Nanobody design against a DUF4070 domain-containing protein

This site on a DUF4070 domain-containing protein from a Thermoplasmata archaeon poses a mixed chemical problem. Its strands offer backbone groups that need hydrogen-bond partners, while the surrounding helices and loops set aromatic and aliphatic side chains beside charges of both signs. A binder has to cover the nonpolar surface without stranding the polar groups.

Target sequence: MDGANKKHNRVEEYESTIKKIKKHGMIINASFIFGFDEDTPDIFDATIKTIEKWDIDMAEFHILTPFPGTRLYDRLKKEGRILTEEWDKYTTATVVFQPKNMSPQELFEGTRKVAKSFYTIPKIIKRTIKAFKVTKDLSIALFVLLRNLRYRERYKRQFNF

Starting nanobody: QVQLQESGGGLVQPGGSLRLSCAASGRFFITLIMGWFRQAPGKGREFVASIFIDGSRTDYTDSVKGRFTISRDNAKNTMYLQMNNLKPEDTATYYCARSQNLFYPHYEEVYPHWGQGTQVTVSS

The two are predicted to dock like this:
């Protein structure tokens, strides 16, 4: 089993990969999950700073959720870290377990902070303009705009901002 | 919009080779990370290998390093797993998965989309 997960050392590699993809006129939807045992409270500001440098067109932000029937759930239950068995809360938008290196409140607030920072109206406009400059295609730019607005509305509801 | 189809599984003798394929669909959103996982009967699903979209980074679980090679053909939107020097302990259902998450490619939780699996059986 490969136990070497080096979360802190990947940011520069990913920036280079993203730049290569964007040179080919592609649009990127990146996904982020917060709450792994390796995550500390500083991950949220670090993520905000990093994704401001990346030219991604939209992003999904999730809170780690140990669904029943998974090895993660069984491990966290054995470690006494499951906070609730209200299964309708197992949605990736709430914290249902005790994180290892932060409080449940820090995980929720940090995730909200990242989503709120990414989906401001000025940043959505900036990404839309960049998508047009990269693709030279107004229909793709409109697609990016509309998807960003839908994500903004979703995260405003999920994280109450 | 997201479909993953594995192929290339089968029955093989120890020491033999197989090449698994995983075709992914989705034209506007390129897959940032693809991975292979496997599940032996009575066991949990374990990480095998992962590859970033441009091939710049590959990761392997220790038990397959030097024997398995992950690759991708971007023109076909297809990922491959070349499995050489197969051993009985490699017997499992092999699943491909895709993610738009750039971190932690060995955690199954970062992959929202999975294929249905292809059986690999290594028996003497």
């Amino acid at each position: 089993m490969d136990g070497a997960n080096k979360k802190h050392n990947r940011v520069e590699e990913y920036e280079s990969t993203i730049k290569k993809i964007k040179k080919h006129g592609m649009i990127i939807n990146a996904s982020f999950i917060f709450g792994f045992d390796e995550d500390t409270p500083d991950i949220f500001d670090a993520t905000i700073k990093t994704i401001e440098k990346w030219d991604i067109d939209m992003a999904e932000f999730h809170i780690l959720t140990p669904f029943p029937g998974t090895r993660l759930y069984d491990r966290l239950k054995k470690e006494g870290r499951i906070l609730t068995e209200e299964w309708d809360k197992y949605t990736t938008a709430t914290v249902v377990f005790q994180p290892k290196n932060m409080s449940p409140q820090e995980l929720f607030e940090g995730t909200r902070k990242v989503a709120k920072s990414f989906y401001t109206i000025p940043k959505i406009i900036k990404r839309t303009i960049k998508a047009f400059k990269v693709t030279k295609d107004l229909s793709i730019a409109l697609f990016v705009l509309l998807r960003n607005l839908r994500y903004r509305e979703r995260y405003k509801r999920q994280f109450n901002f | 919009q997201v479909q993953l189809q594995e192929s290339g599984g089968g029955l093989v003798q120890p020491g033999g080779s197989l090449r698994l394929s995983c075709a992914a669909s989705g034209r506007f959103f390129i897959t940032l990370i693809m991975g292979w996982f496997r599940q032996a009967p009575g066991k949990g699903r374990e990480f095998v290998a992962s590859i970033f979209i441009d091939g710049s980074r590959t990761d392997y679980t220790d038990s397959v390093k030097g024997r398995f090679t992950i690759s991708r053909d971007n023109a076909k939107n297809t990922m491959y797993l070349q499995m050489n020097n197969l051993k009985p302990e490699d017997t499992a259902t092999y699943y491909c998965a895709r993610s738009q998450n750039l971190f932690y490619p060995h955690y199954e939780e970062v992959y929202p989309h999975w294929g249905q699996g292809t059986q690999v059986t290594v028996s003497s």

All structures and effects on binding described here come from computation, not experiment. Residues are numbered sequentially along each chain, not by an antibody scheme.

At the start, the nanobody's CDR1 loop lies around target Ile27, and CDR2 faces the helix bearing target Tyr14. CDR3 runs along the target strand at Asn29 to Ser31 and reaches target Phe36 and Trp54. Each variant is made from, and compared with, the best design so far, called the reference.

The first variant combines L32E, I53V, L102S and E109S, and predicted affinity falls sharply. Binder position 32 loses target Ile28, position 53 leaves target Ile21, and position 102 gives up target Tyr14 and Trp54. The nanobody shifts, with its Ser109 meeting target Phe67 in place of Phe36, Leu64 and Leu72. Lost nonpolar contact is a likely cause, though no single change can be blamed.

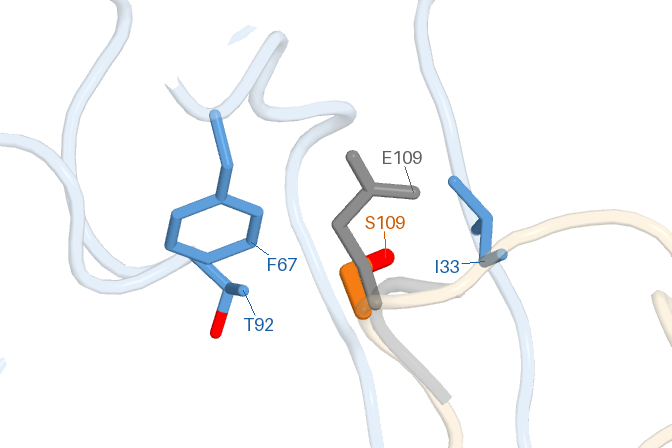
E109S, with the old binder laid onto the new pose, the old side chain gray, the new one orange, and target Ile33, Phe67 and Thr92 blue. Here and below, any dashes link polar atoms that lie close in one sampled model; the text goes by what most predictions agree on, which may be fewer bonds.

H106K leaves predicted affinity about the same. Neither histidine nor lysine at this CDR3 position keeps a lasting contact with the target, which probably explains why the added charge matters so little. The starting design remains the reference.

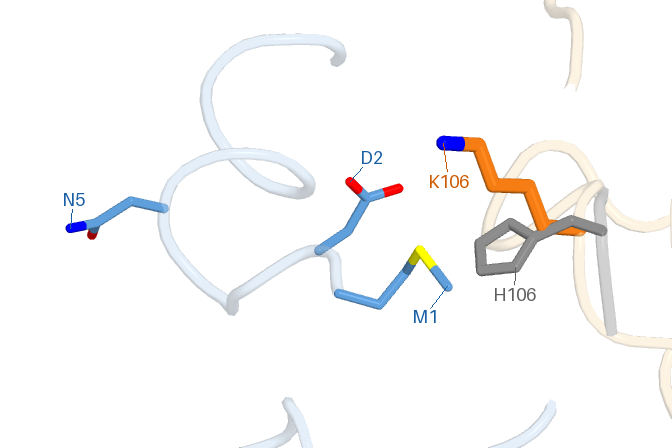
H106K, shown with target Met1, Asp2 and Asn5.

Y107T, in CDR3, brings a predicted loss. The binder's tyrosine rests against target Phe36 and Glu38 and hydrogen-bonds to that glutamate, whereas threonine keeps only Phe36. Binder Tyr104 also loses its contact with target Glu38. The shorter side chain apparently cannot span both the ring and the carboxylate.

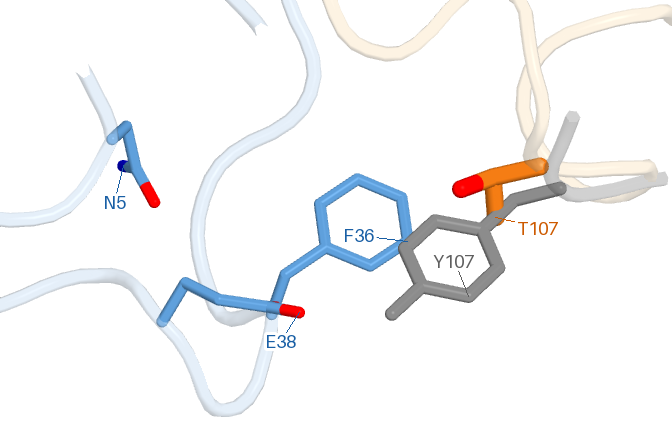
Y107T, shown with target Asn5, Phe36 and Glu38.

With Q100L and Y104S, both in CDR3, predicted affinity is far lower. In the reference, binder Gln100 hydrogen-bonds to the backbone of target Asn29, while binder Tyr104 lies against target Lys7, Phe36 and Glu38 and bonds to Asp39. The variant cannot be placed reliably, so its contacts are unknown. Leucine has no polar side-chain group and serine lacks tyrosine's reach, so either change could contribute.

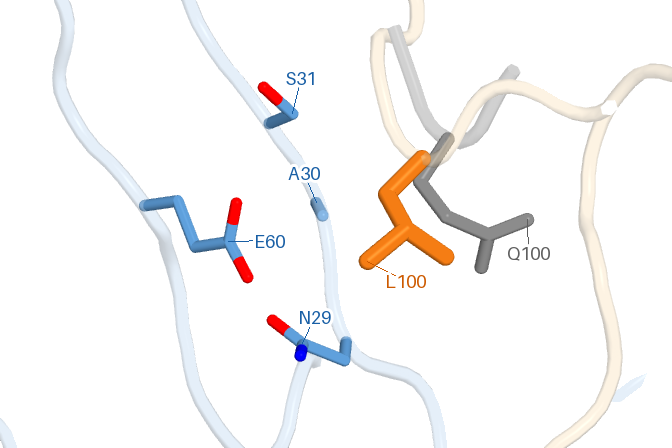
Q100L, shown with target Asn29, Ala30, Ser31 and Glu60.

Combining I53D, N101D, Y107H and E109Q has a strongly negative predicted effect. No dependable binding geometry emerges. Judging from the reference, the new aspartates would put charge against nonpolar target Ile21 and beside the strand at Ser31, where shedding water could be costly. The other changes alter binder residues that cover target Phe36.

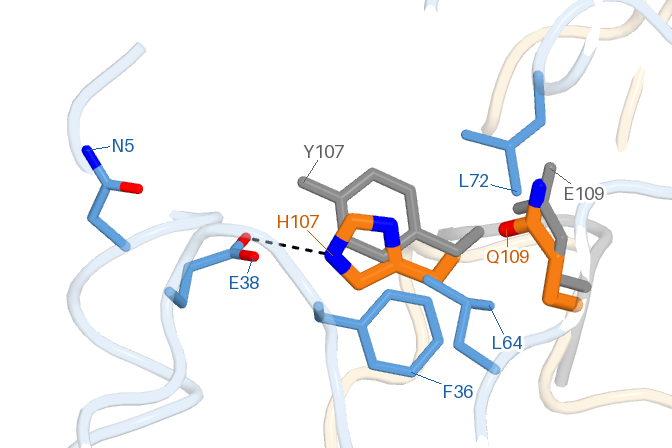
E109Q and Y107H, shown with target Phe36, Glu38, Leu64 and Leu72.

The set I30L, F52Y, Y104T and E109A gives a large predicted loss. Binder Ile30 and Phe52 originally touch target Met26 and Tyr14, respectively, and their replacements are conservative. The CDR3 changes remove much more, cutting back side chains that surround target Phe36 and reach Asp39 and Leu64. That is a plausible cause, but the variant's placement is too uncertain to confirm it.

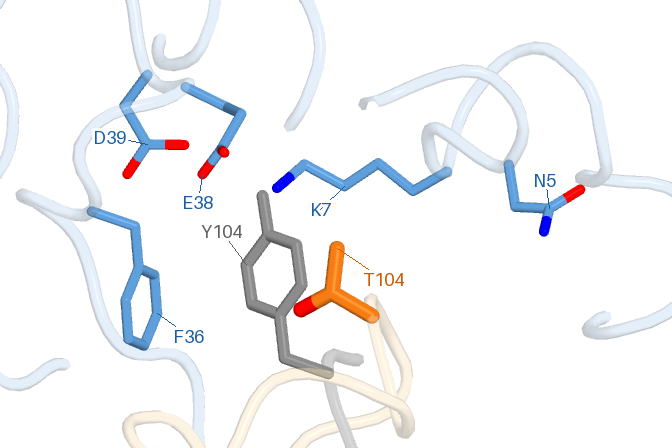
Y104T, shown with target Lys7, Phe36, Glu38 and Asp39.

When F52Y, D54M, N101H and F103I are made together, predicted affinity falls. Binder Tyr52 gains a hydrogen bond to target Tyr14, and binder His101 gains one to the backbone of target Ile33. However, binder position 54 trades a salt bridge with target Lys20 for contact with His24, and binder Ile103 keeps target Tyr14 but loses Phe32 and Trp54. The lost aromatic packing and charge pairing may outweigh the new bonds.

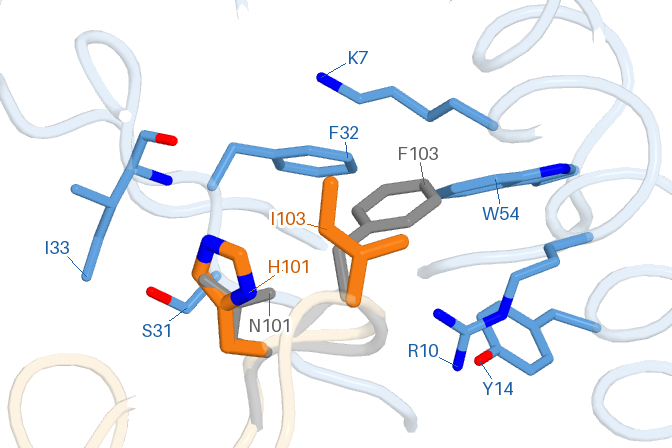
F103I and N101H, shown with target Tyr14, Ser31, Phe32, Ile33 and Trp54.

F29Y in CDR1 and L102T in CDR3 make predicted affinity much lower. Binder Tyr29 keeps target Ile27, Asn29 and Phe143 and loses only Met58, while binder Thr102 keeps target Tyr14 and Trp54. These contacts hardly explain so large an effect. Both changes bring a hydroxyl into largely nonpolar surroundings, which may carry a burial penalty.

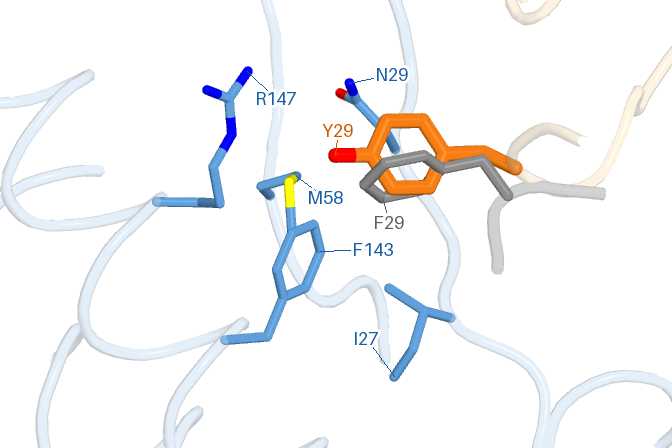
F29Y, shown with target Ile27, Asn29, Met58, Phe143 and Arg147.

With Q100N and H106Q, predicted affinity rises. Binder Asn100 preserves the hydrogen bonds to the backbone of target Asn29 and Ser31 but no longer leans on Ala30, and binder Gln106 just grazes target Glu38. The contacts offer no clear reason for the gain, and neither change can be credited alone. Both enter the new reference.

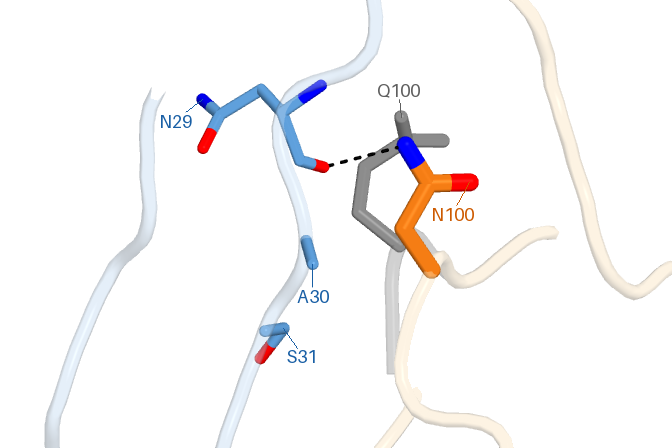
Q100N, shown with target Asn29, Ala30 and Ser31.

R57I, in CDR2, produces a predicted gain. In the reference, binder Arg57 holds its positive charge close to target Arg10. Isoleucine removes that pairing and settles against target Glu13 and Tyr14, while binder Tyr104 adds packing against target Asp39. Relief of repulsion and a better nonpolar fit to the helix probably both help. This variant becomes the reference.

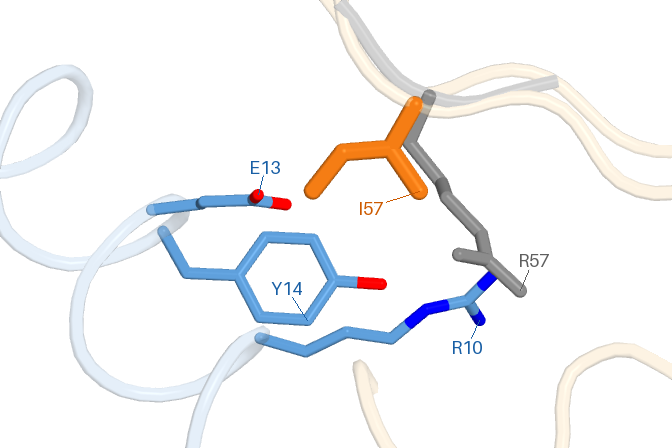
R57I, shown with target Arg10, Glu13 and Tyr14.

For E109I with V110W, the predicted effect is strongly negative. In the reference CDR3, Glu109 lies along target Phe36, Leu64 and Leu72, and binder Val110 fits against target Ile33 and Phe36. The variant has no trustworthy bound arrangement. Although this patch is nonpolar, it may lack room for a branched isoleucine or a bulky indole.

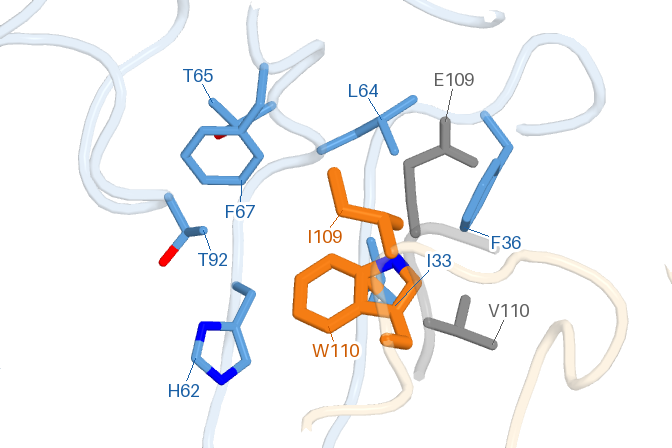
E109I and V110W, shown with target Ile33, Phe36, His62, Leu64 and Phe67.

The next variant carries F28T, S56K, N100Q and P112D, and its predicted affinity is higher. The restored binder Gln100 regains target Ala30 and keeps its bonds to the strand. Binder Thr28, Lys56 and Asp112 make no persistent target contact. Elsewhere, binder Ile57 gains contact with target Arg10, and binder Asp54 loses a hydrogen bond to target Thr17. The benefit could come from packing or from indirect effects on loop shape, so glutamine is not shown to beat asparagine. All four changes pass into the reference.

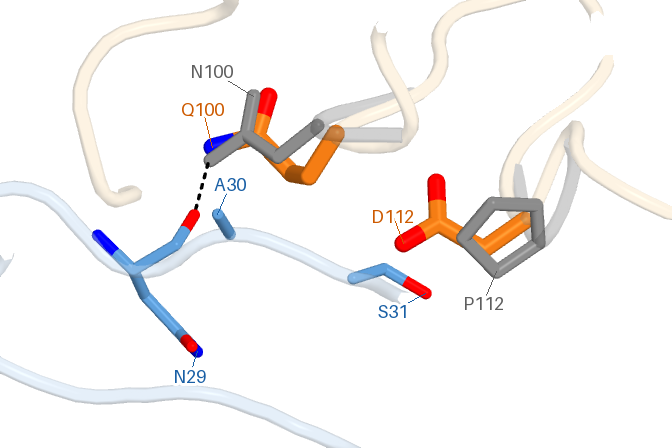
N100Q and P112D, shown with target Asn29, Ala30 and Ser31.

Together, D59Y, L102K, F103Y and Y104F cause a large predicted loss. The model cannot settle how this variant sits, but the reference suggests several costs. Binder Asp59 forms salt bridges with target Lys6 and Arg10, which tyrosine cannot replace. Binder Leu102 and Phe103 press against target Trp54, where a charge or hydroxyl may be unwelcome. Phenylalanine also lacks the hydroxyl of binder Tyr104, a residue that hydrogen-bonds to target Lys7 and Asp39.

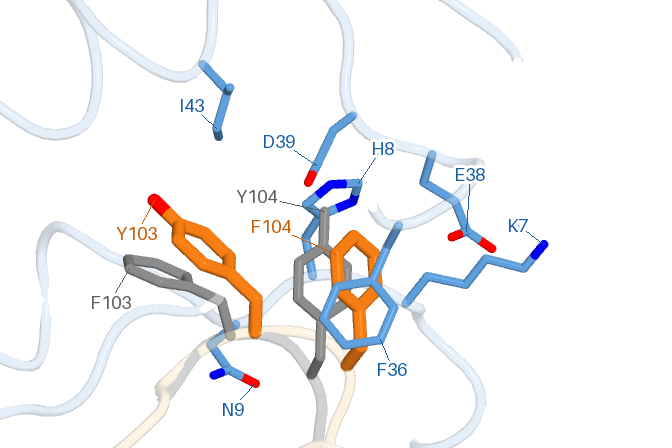
Y104F and F103Y, shown with target Lys7, Phe36, Glu38 and Asp39.

With D54M and E109M, predicted affinity is lower. Binder position 54 moves from target Thr17 to Ile21, and binder Ile53 loses its own hold on that isoleucine. Binder Met109 only brushes target Ile33, Thr65, Phe67 and Leu72, giving up glutamate's firmer contacts, and binder Asn101 loses a hydrogen bond to the backbone of target Ser31. The methionines seem to disturb more than they add.

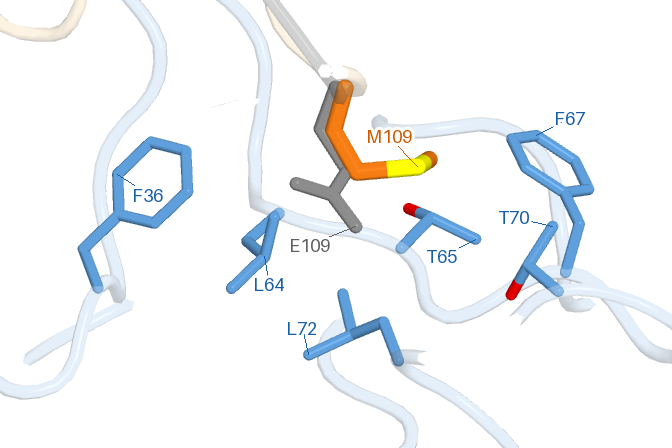
E109M, shown with target Phe36, Leu64, Thr65, Phe67 and Leu72.

Q100T alone has a negative predicted effect. Threonine keeps the backbone pairing with target Ser31, and both it and binder Asn101 add hydrogen bonds to that serine. It loses the bond to the backbone of target Asn29 and the contact with Ala30. Glutamine and asparagine both make the Asn29 bond, which suggests that an amide able to reach it is the useful feature.

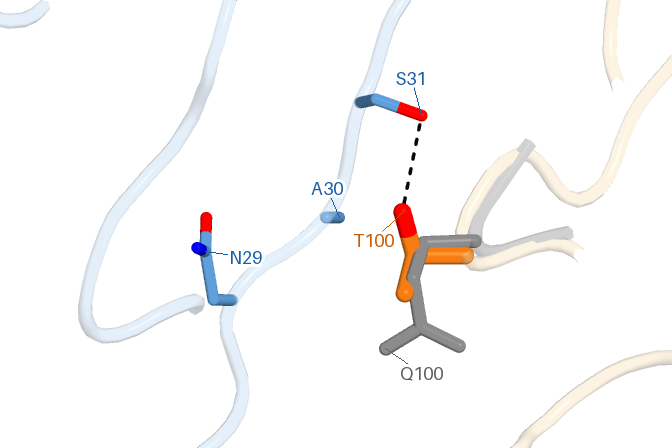
Q100T, shown with target Asn29, Ala30 and Ser31.

After L102V, predicted affinity is essentially unchanged. Valine still sits against target Tyr14 and Trp54, and its backbone still bonds to Tyr14, so a smaller hydrocarbon appears sufficient. Threonine has nearly the same shape, which hints that the earlier F29Y and L102T loss reflects polarity here or the change at binder position 29. The reference keeps leucine.

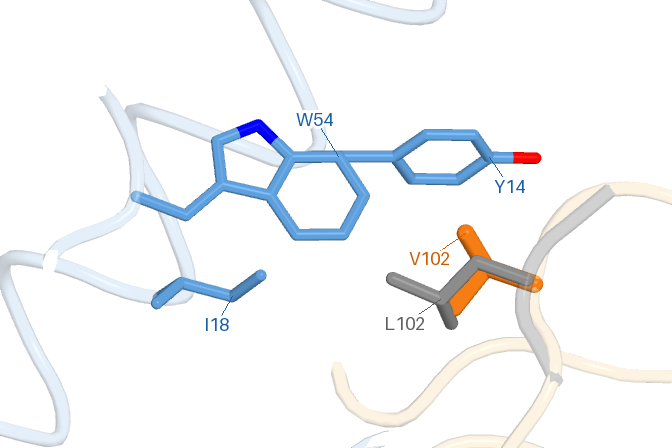
L102V, shown with target Tyr14, Ile18 and Trp54.

Pairing I53L with Y107F has a roughly neutral predicted effect. Binder Leu53 maintains contact with target Ile21, and binder Phe107 covers target Phe36 and Glu38 without tyrosine's hydrogen bond. Set beside Y107T, this suggests that the ring matters more than the hydroxyl, although the paired changes could offset each other. Neither is carried forward.

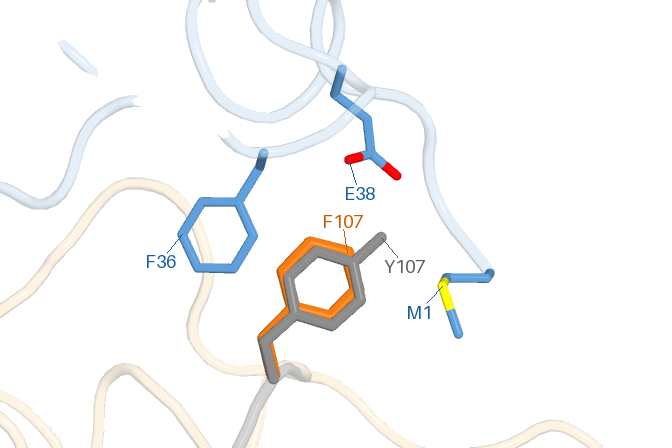
Y107F, shown with target Met1, Phe36 and Glu38.

The best design overall is the standing reference, which differs from the start by F28T, S56K, R57I, H106Q and P112D. Its predicted affinity is far higher than the starting nanobody's, and its interface is modelled with confidence. Of these changes, only R57I is tested alone.

Final nanobody: QVQLQESGGGLVQPGGSLRLSCAASGRTFITLIMGWFRQAPGKGREFVASIFIDGKITDYTDSVKGRFTISRDNAKNTMYLQMNNLKPEDTATYYCARSQNLFYPQYEEVYDHWGQGTQVTVSS

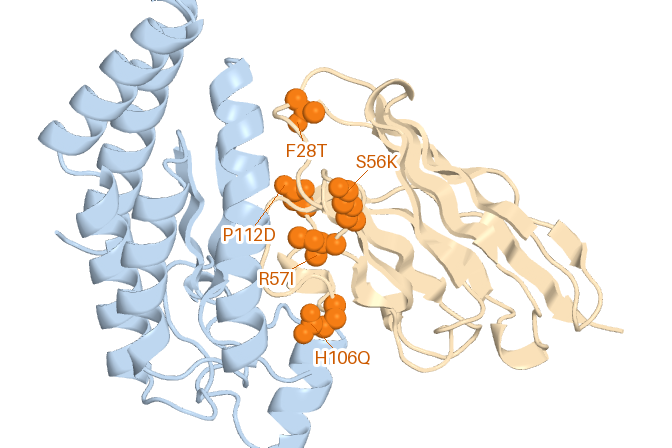
The whole final complex, with the target pale blue, the binder pale orange and side chains that differ from the start as orange spheres.

The predictions favor a binder whose CDR3 pairs with the target strand and covers the nearby aromatic residues. That means an amide at binder position 100 to reach the backbone of target Asn29, leucine or valine at 102 against target Tyr14 and Trp54, and an aromatic ring at 107 over target Phe36 and Glu38. Binder Phe103 against target Phe32 and Trp54, binder Tyr104 between target Lys7 and Asp39, and binder Glu109 and Val110 around target Phe36 also appear worth keeping, though the evidence comes only from combined changes.

Outside CDR3, the favored design sets binder Phe29 against target Ile27, Met58 and Phe143, and an aliphatic residue at binder position 53 against target Ile21. Near target Arg10, the predictions prefer isoleucine to arginine at binder position 57, with binder Asp59 supplying a complementary charge. They disfavor variants that bring polar groups into the nonpolar contacts, cut down the CDR3 rings or add hydrophobic bulk at binder positions 109 and 110. In these models, extra hydrogen bonds do not make up for losing established contacts.